Mutating a minibinder against a Latescibacteria nucleotidyltransferase domain-containing protein

Target sequence: MNKELKEIVEHRRIALAYLFGSRVKGKVGDLSDYDVAVLVDGGVPYQFKYQLAYELRKALNTERVDLVILNSAPIELAYNIISTGRLIYQRSVYDRVEFEANTMSKYFDYLPVLRKQREEILKESNYERRIQRGREALRQAERMLREIRTSKGKKT

Starting binder, 63 residues: DDEDIRRAIDLLGEQIDDFASRFGRVVESADPDDPDSLDDVVEFGRMLMHMFRRYFDLAEEMA

Folding the sequences together gives this model.
């Protein structure tokens, strides 16, 4: 891990940092954009985002750094980052587990709203394909729950 | 850091138990003719699998 980045995350009281967007996909090209998301321990001072972005641009040797503050990010964005992003720093494993578990719990509570929006985004999907995929997922779920119950005495 | 990993495993285990109960409820209330309810099964299953993957990764680090 870059030594400059470690100093920045410790100095700025960063609990977690994720890389997301094109960098996570392993895309290598002329656009060397870094999409960085951070969870801050404590309050977020005035100018914090600006100052951190400046430091990150210097440490990553690029002007193209986009910064997200997870403490106030919309739940859709936070969930996308924890599920598809790459963790690049954690102060502790507990910090990561706590944040991600809380994020998933909030996202679960928001699913009815997101489902309406997802249907519009997935408009190319037809009704029958959704039904077929969903029924297959339901059968797999029933098998998994059955297997858990029948292998209760076996912990492997 | 083994203490940190152990605390994380304990927390995740508790969360997995809660989410598994929710998953069972989602499966029980799923309607095979309602795509919205089936989409819930798909999405919640992905969340639970994500938590299991995390849990097993941590367990391997402790071993």
């Amino acid at each position: 891990m870059n030594k400059e980045l470690k100093e920045i995350v410790e100095h700025r009281r960063i609990a977690l940092a994720y890389l997301f967007g094109s960098r996570v996909k392993g895309k290598v090209g002329d656009l060397s954009d870094y999409d960085v998301a951070v969870l801050v321990d404590g309050g977020v001072p005035y100018q914090f985002k600006y100052q951190l972005a400046y430091e990150l641009r210097k440490a990553l040797n690029t002007e193209r750094v986009d910064l997200v503050i997870l403490n106030s990010a919309p739940i859709e964005l936070a969930y996308n980052i924890i599920s598809t992003g790459r963790l690049i720093y954690q102060r502790s494993v507990y910090d990561r587990v706590e944040f991600e578990a809380n994020t998933m719990s909030k996202y679960f509570d928001y699913l009815p709203v997101l489902r309406k929006q997802r249907e519009e985004i997935l408009k190319e999907s037809n009704y029958e394909r959704r039904i077929q995929r969903g029924r297959e997922a339901l059968r797999q779920a029933e098998r998994m729950l059955r297997e858990i119950r029948t292998s209760k005495g076996k912990k492997t | 850091d083994d203490e940190d990993i152990r605390r994380a495993i304990d927390l995740l285990g508790e969360q997995i138990d809660d989410f598994a109960s929710r998953f069972g409820r989602v499966v029980e209330s799923a309607d095979p003719d309602d795509p919205d309810s089936l989409d819930d099964v798909v999405e919640f299953g992905r969340m639970l699998m994500h938590m299991f993957r995390r849990y097993f990764d941590l367990a391997e680090e402790m071993a």

The site is almost entirely helical. The binder lays two helices, joined by a loop, across a target surface running from Val93 and Tyr94 past Met104 and Phe108 to Leu138 and Leu145. Target Arg115, Arg130 and Arg135 face acidic residues in and just after the binder's loop.

Every structure and outcome here is computed, and none is measured in a laboratory. Each mutant is made from, and compared with, the working design, the best so far, which changes only where stated. Mutations are always in the binder.

1. Asp34Ser changes a loop residue that only grazes target Ile131. Would it mature affinity? Prediction: no, affinity stays about flat. Serine grazes Ile131 too, suggesting that the aspartate's charge contributes little here.

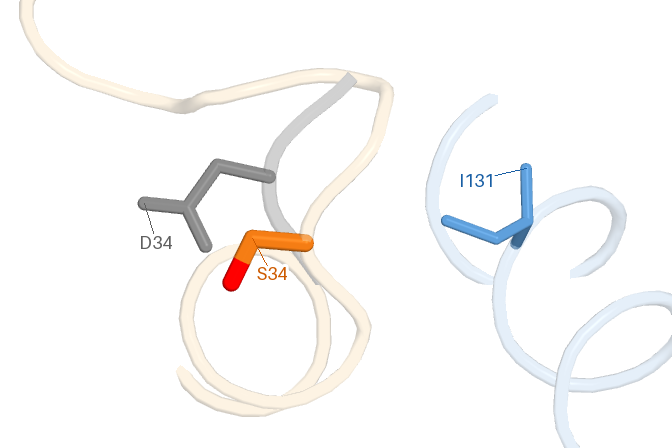
Asp34Ser beside target Ile131, with the old side chain gray, the new one orange and target residues blue. Dashes in these pictures mark polar contacts in a single prediction; the text goes by what most predictions agree on, which may be fewer bonds.

2. Ile5Leu alters a first-helix residue with marginal contact to target Val93. How does it stack up against the working design? Prediction: roughly level. Leucine is equally peripheral, and binder Asp4 loses its packing against Val93 at no evident cost.

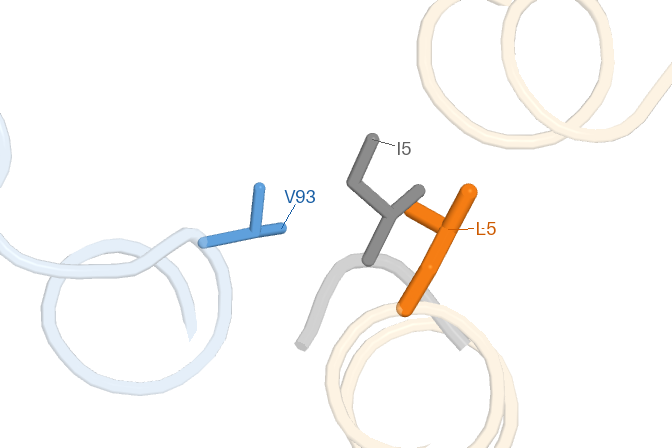
Ile5Leu near target Val93.

3. Leu11Tyr replaces a first-helix leucine resting against target Tyr94, Val97 and Glu98. What is its effect on binding? Prediction: favourable, binding improves. Tyrosine gives up Val97, keeps the other contacts and hydrogen-bonds to target Asn102, while binder Arg22 gains a hydrogen bond to target Ser105. A ring that packs while its hydroxyl reaches a polar partner probably suits this mixed surface. This becomes the working design.

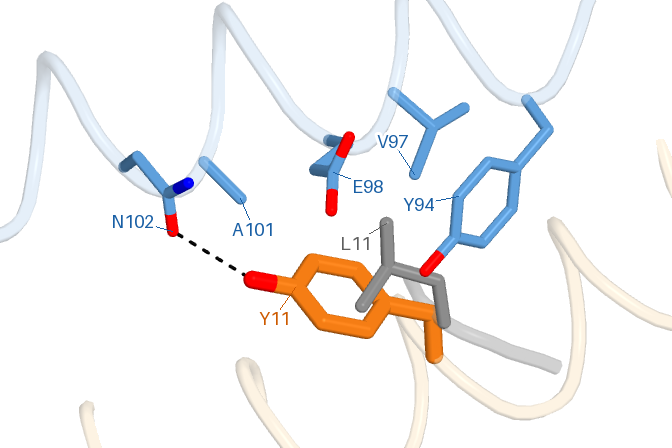
Leu11Tyr among target Tyr94, Val97, Glu98 and Asn102.

4. Asp4Glu comes with Leu48Ile. First-helix Asp4 touches target Ser92 and Val93 and hydrogen-bonds to the backbone of Val93 and Tyr94; second-helix Leu48 meets target Met144 and Ile148. Is the pair affinity-enhancing, affinity-reducing or neutral? Prediction: affinity-reducing. The longer glutamate trades the backbone bonds for one to Ser92, and isoleucine keeps only Met144. Either loss could be responsible.

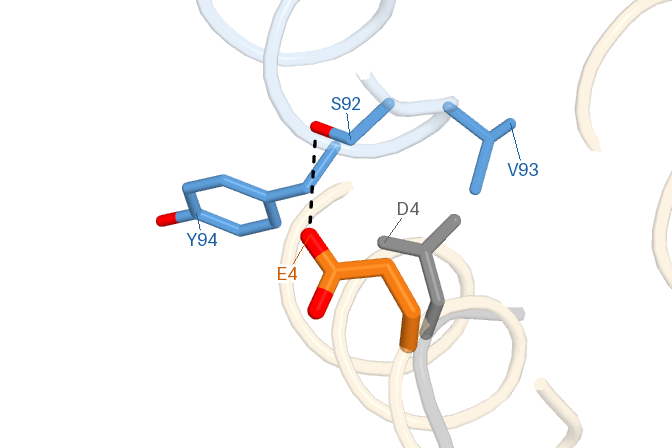
Asp4Glu beside target Ser92, Val93 and Tyr94.

5. Leu38Ala shortens a side chain early in the second helix that lies against target Ile131 and Gly134. What happens to complex formation? Prediction: it is disfavoured. Alanine now meets target Tyr127, Arg130 and Ile131, and binder Pro32 loses its backbone hydrogen bond to target Arg135. A methyl group is probably too small to fill the space over Gly134.

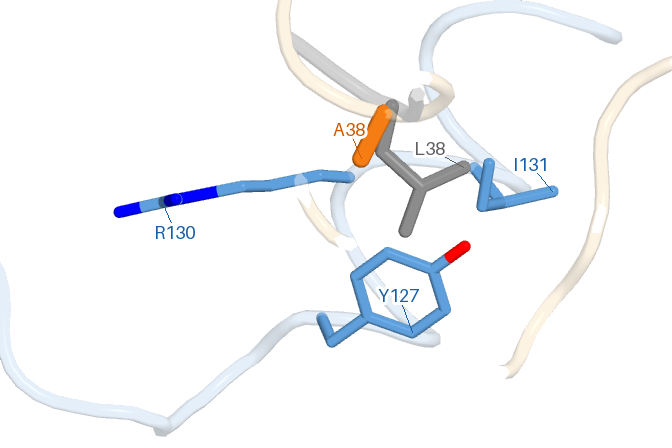
Leu38Ala with target Tyr127, Arg130 and Ile131, the old binder superimposed on the new pose.

6. Leu38Phe enlarges that same contact with target Ile131 and Gly134, alongside Ala59Asn at a second-helix position with no steady partner. How do they rate for binding? Prediction: neutral, most likely. Phenylalanine keeps both contacts and adds target Leu138, while asparagine just brushes target Lys155. Some contacts elsewhere lapse, but position 38 appears to tolerate extra bulk.

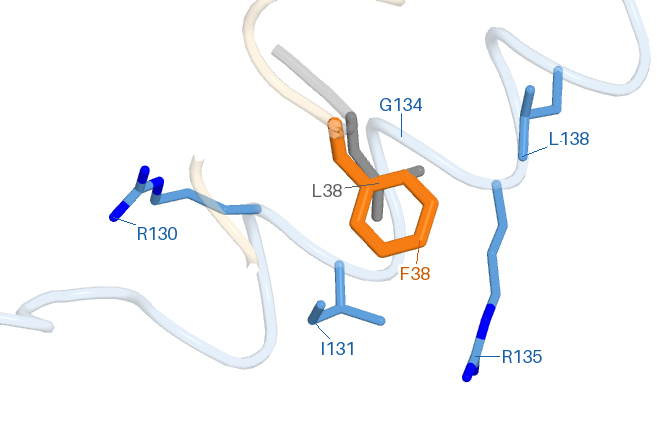
Leu38Phe against target Ile131, Gly134 and Leu138.

7. Pro32Phe replaces the loop proline whose backbone hydrogen-bonds to target Arg135. Is this an affinity-maturing change? Prediction: no, affinity is about the same. Phenylalanine only skims Arg135, and binder Asp36 loses its salt bridge to target Arg130. These loop contacts seem dispensable here.

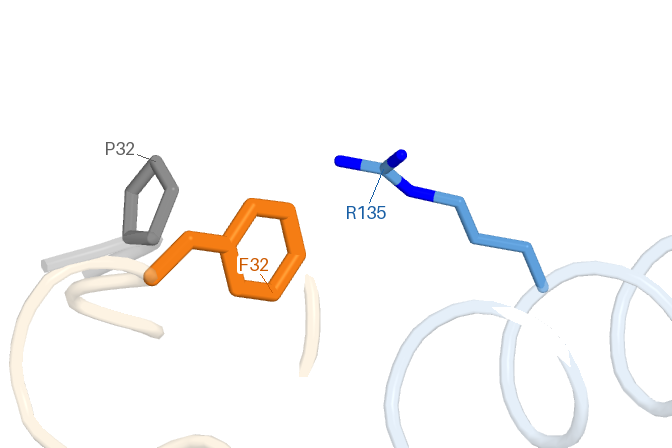
Pro32Phe near target Arg135, with the old binder overlaid on the new pose.

8. Arg22Tyr removes a first-helix arginine that hydrogen-bonds to target Ser105, lies against Phe108 and forms a salt bridge with Asp109. Where does the mutant stand on binding? Prediction: far behind the working design. The modelled complex has no reliable arrangement, so new contacts cannot be read. A rigid, neutral ring presumably cannot replace arginine's reach, charge and hydrogen bonding.

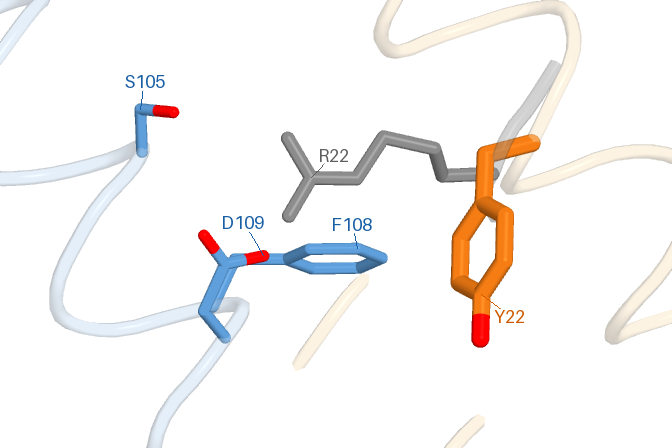
Arg22Tyr with target Ser105, Phe108 and Asp109.

9. Phe19Tyr adds a hydroxyl to a first-helix ring touching target Phe108. How is binding affected? Prediction: unfavourably, binding suffers. Tyrosine still touches Phe108, so the contacts do not explain the decline. One possibility is the cost of burying a hydroxyl without a partner.

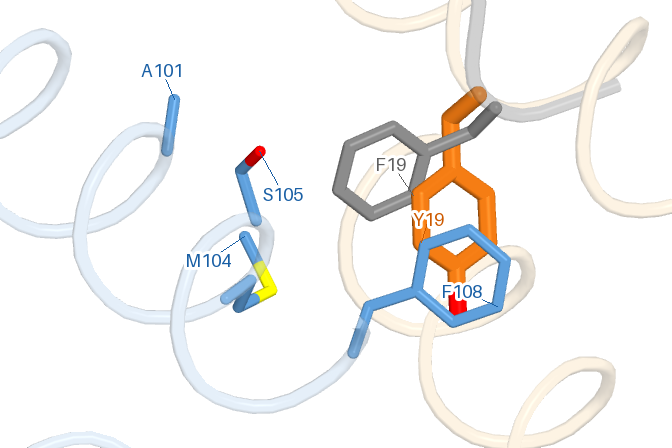
Phe19Tyr near target Met104, Ser105 and Phe108.

10. Ala8Leu enlarges a first-helix residue nestled against target Val93, Tyr94 and Val97. Does it enhance affinity, reduce it or neither? Prediction: strongly affinity-reducing. No dependable binding position emerges. The helices probably approach too closely here to admit leucine.

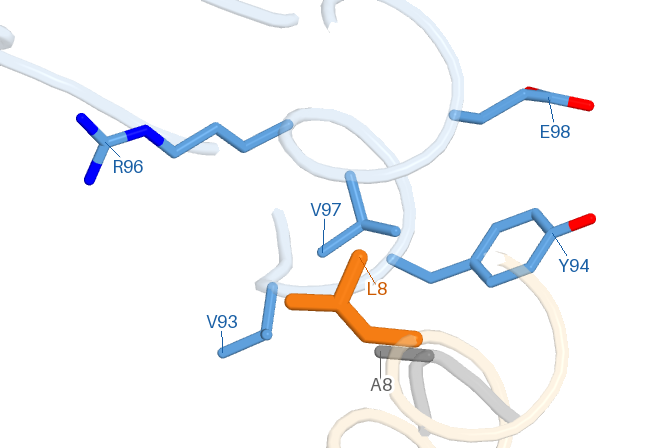
Ala8Leu by target Val93, Tyr94 and Val97, with the mutant superimposed on the earlier design's pose.

11. Arg54Gln changes a second-helix arginine sitting close to target Arg96, another positive charge. What follows for complex formation? Prediction: it is favoured. Glutamine hydrogen-bonds to target Glu100, and binder Tyr11 picks up target Val97. Removing repulsion while offering a polar group is the likely benefit. The mutant becomes the working design.

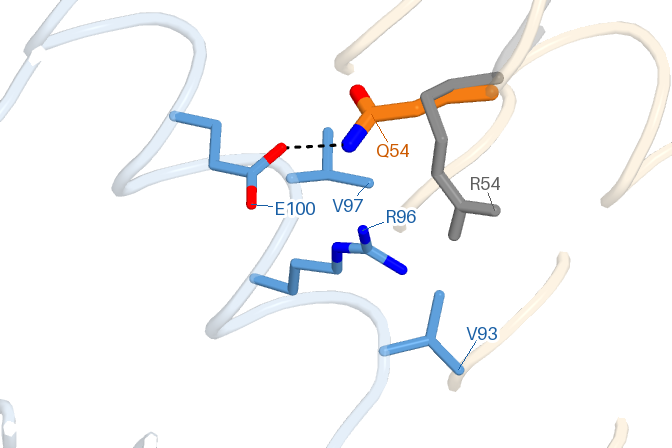
Arg54Gln with target Arg96 and Glu100.

12. Tyr11Leu is paired with Asp34Glu. Tyr11 contacts target Tyr94, Val97 and Glu98 and hydrogen-bonds to Asn102; loop Asp34 grazes target Ile131. How should the pair be rated? Prediction: very harmful to binding, most likely. Leucine retains the packing but not the hydrogen bond, and Glu34 approaches the like charge of target Glu119. Mutant 3 suggests that losing tyrosine contributes, but the shares of the two mutations are unknown.

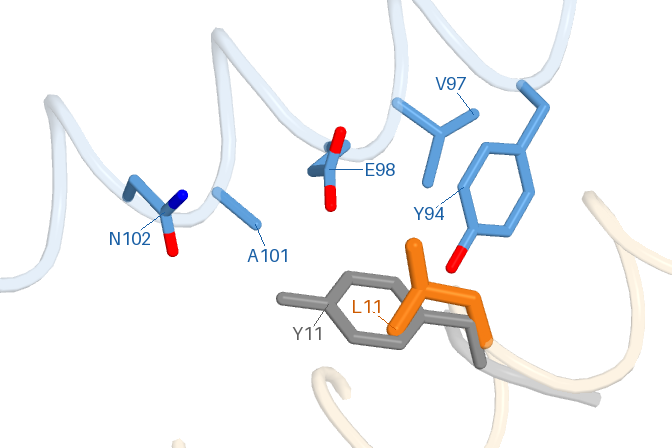
Tyr11Leu among target Tyr94, Val97, Glu98 and Asn102.

13. Gly24Glu accompanies Pro32Glu. First-helix Gly24 hardly reaches target Leu145, and the backbone of loop Pro32 bonds to target Arg135. Would they mature affinity? Prediction: yes, affinity improves. Glu24 leans on Leu145 and forms a salt bridge with target Arg149, Glu32 preserves the backbone bond, and binder Asp39 gains a bridge to target Arg133. Acids plausibly suit this arginine-rich region, though neither mutation is tested alone. Both enter the working design.

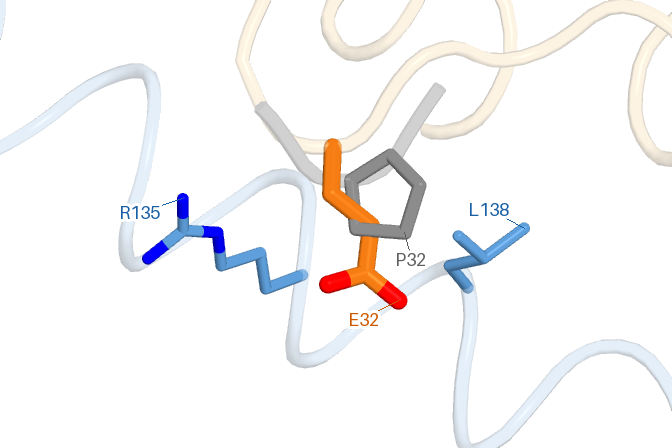
Pro32Glu beside target Arg135 and Leu138.

14. Phe44Met replaces a second-helix ring packed against target Phe108. How does its binding compare with the working design's? Prediction: roughly level. Methionine maintains the contact, which suggests that this position needs no aromatic ring.

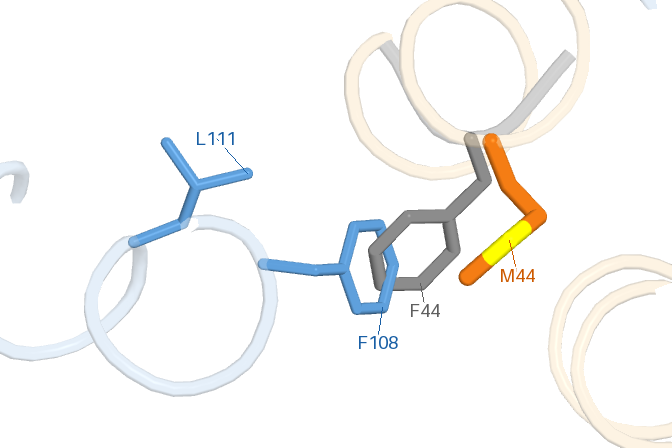
Phe44Met near target Phe108 and Leu111.

15. Asp39Glu lengthens a second-helix acid that bridges to target Arg130 and Arg133. What does this do to binding? Prediction: neutral, binding is essentially unaltered. Glutamate keeps Arg130 and exchanges Arg133 for Arg115. With several arginines in reach, either length seems to find partners.

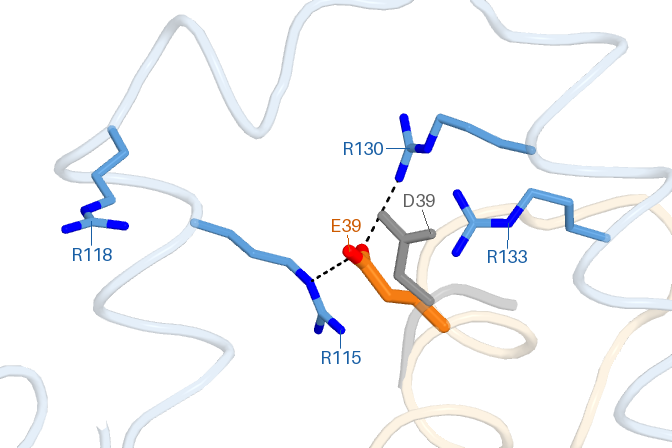
Asp39Glu among target Arg115, Arg118, Arg130 and Arg133.

16. Phe23Leu and Phe44Val shrink a ring in each helix. Phe23 contacts target Ala141, Met144 and Leu145, and Phe44 contacts target Phe108. How should their effect on affinity be classed? Prediction: affinity-enhancing. Leu23 retains Ala141 and Leu145, and Val44 retains Phe108. Binder Glu32 gains target Leu138 and binder Asp39 bridges to target Arg118, although the bond from binder Tyr11 to target Asn102 disappears. Smaller side chains may let the helices settle better, but the credit cannot be divided. Both join the working design.

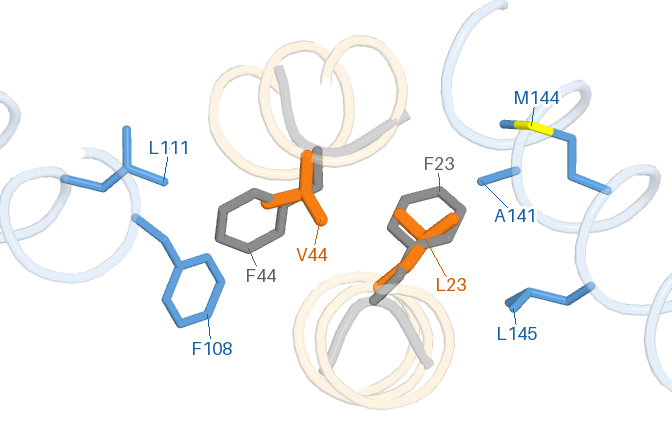
Phe23Leu and Phe44Val with target Phe108, Ala141, Met144 and Leu145.

17. Leu58Val trims a residue late in the second helix that touches target Val93. What is the outcome for complex formation? Prediction: largely unaffected. Valine still reaches Val93, so the shorter hydrophobic group appears sufficient.

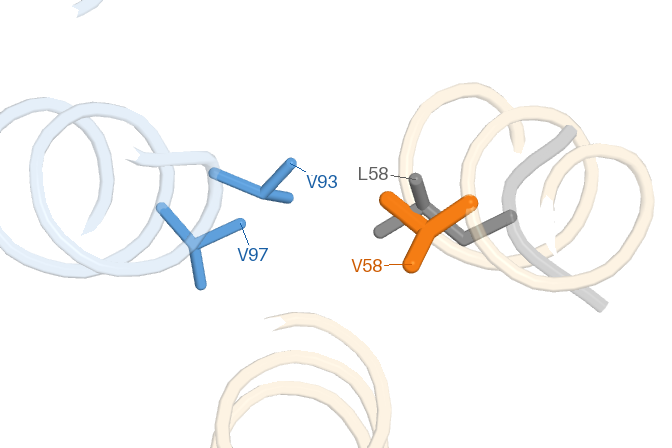
Leu58Val near target Val93 and Val97.

18. Ala8Gly is combined with Asp17Glu, both in the first helix. Ala8 sits against target Val93 and Val97, and Asp17 forms a salt bridge with target Lys152. How do they rate for binding? Prediction: neutral, most likely. Glycine makes only faint contact, while glutamate keeps the bridge and also packs against Lys152. Both may be harmless, or a loss may offset a gain.

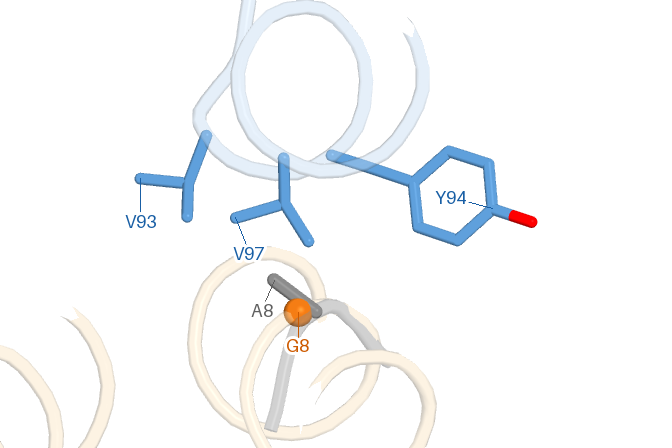
Ala8Gly beside target Val93, Tyr94 and Val97.

The best design overall is mutant 16, carrying Leu11Tyr, Phe23Leu, Gly24Glu, Pro32Glu, Phe44Val and Arg54Gln. It is predicted to bind far better than the start, with a confidently modelled interface.

Final sequence: DDEDIRRAIDYLGEQIDDFASRLERVVESADEDDPDSLDDVVEVGRMLMHMFRQYFDLAEEMA

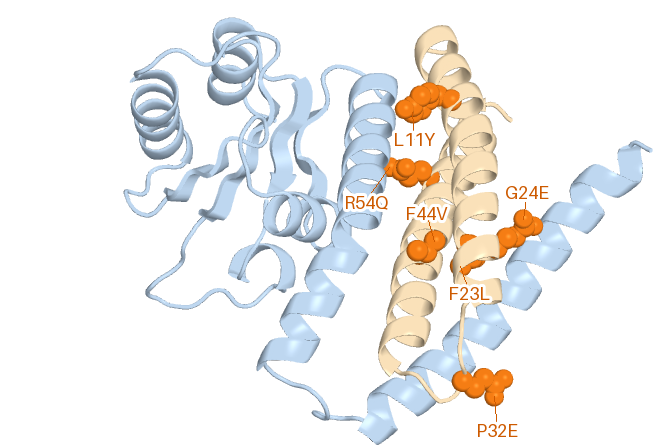
The final complex, with the target pale blue, the binder pale orange and side chains that differ from the start as orange spheres.

What does this target want? Along the binder's first helix, the predictions favour a small residue at 8 against target Val93 and Val97, tyrosine at 11 by target Tyr94 and Glu98, phenylalanine at 19, and arginine at 22 facing target Ser105 and Phe108. In the second helix, they favour a sizeable hydrophobic residue at 38 over target Gly134 and neutral, polar glutamine at 54 between target Arg96 and Glu100.

They also favour two pairs: leucine at 23 with valine at 44 on the hydrophobic surface, and glutamates at 24 and 32 near the target's arginines. Either acid serves at 39. Asp4 and Leu48 are best kept, since changing them together lowers predicted binding.

The predictions count against bulk at 8, tyrosine at 19 or 22, alanine at 38, a positive charge at 54, and leucine at 11 combined with glutamate at 34.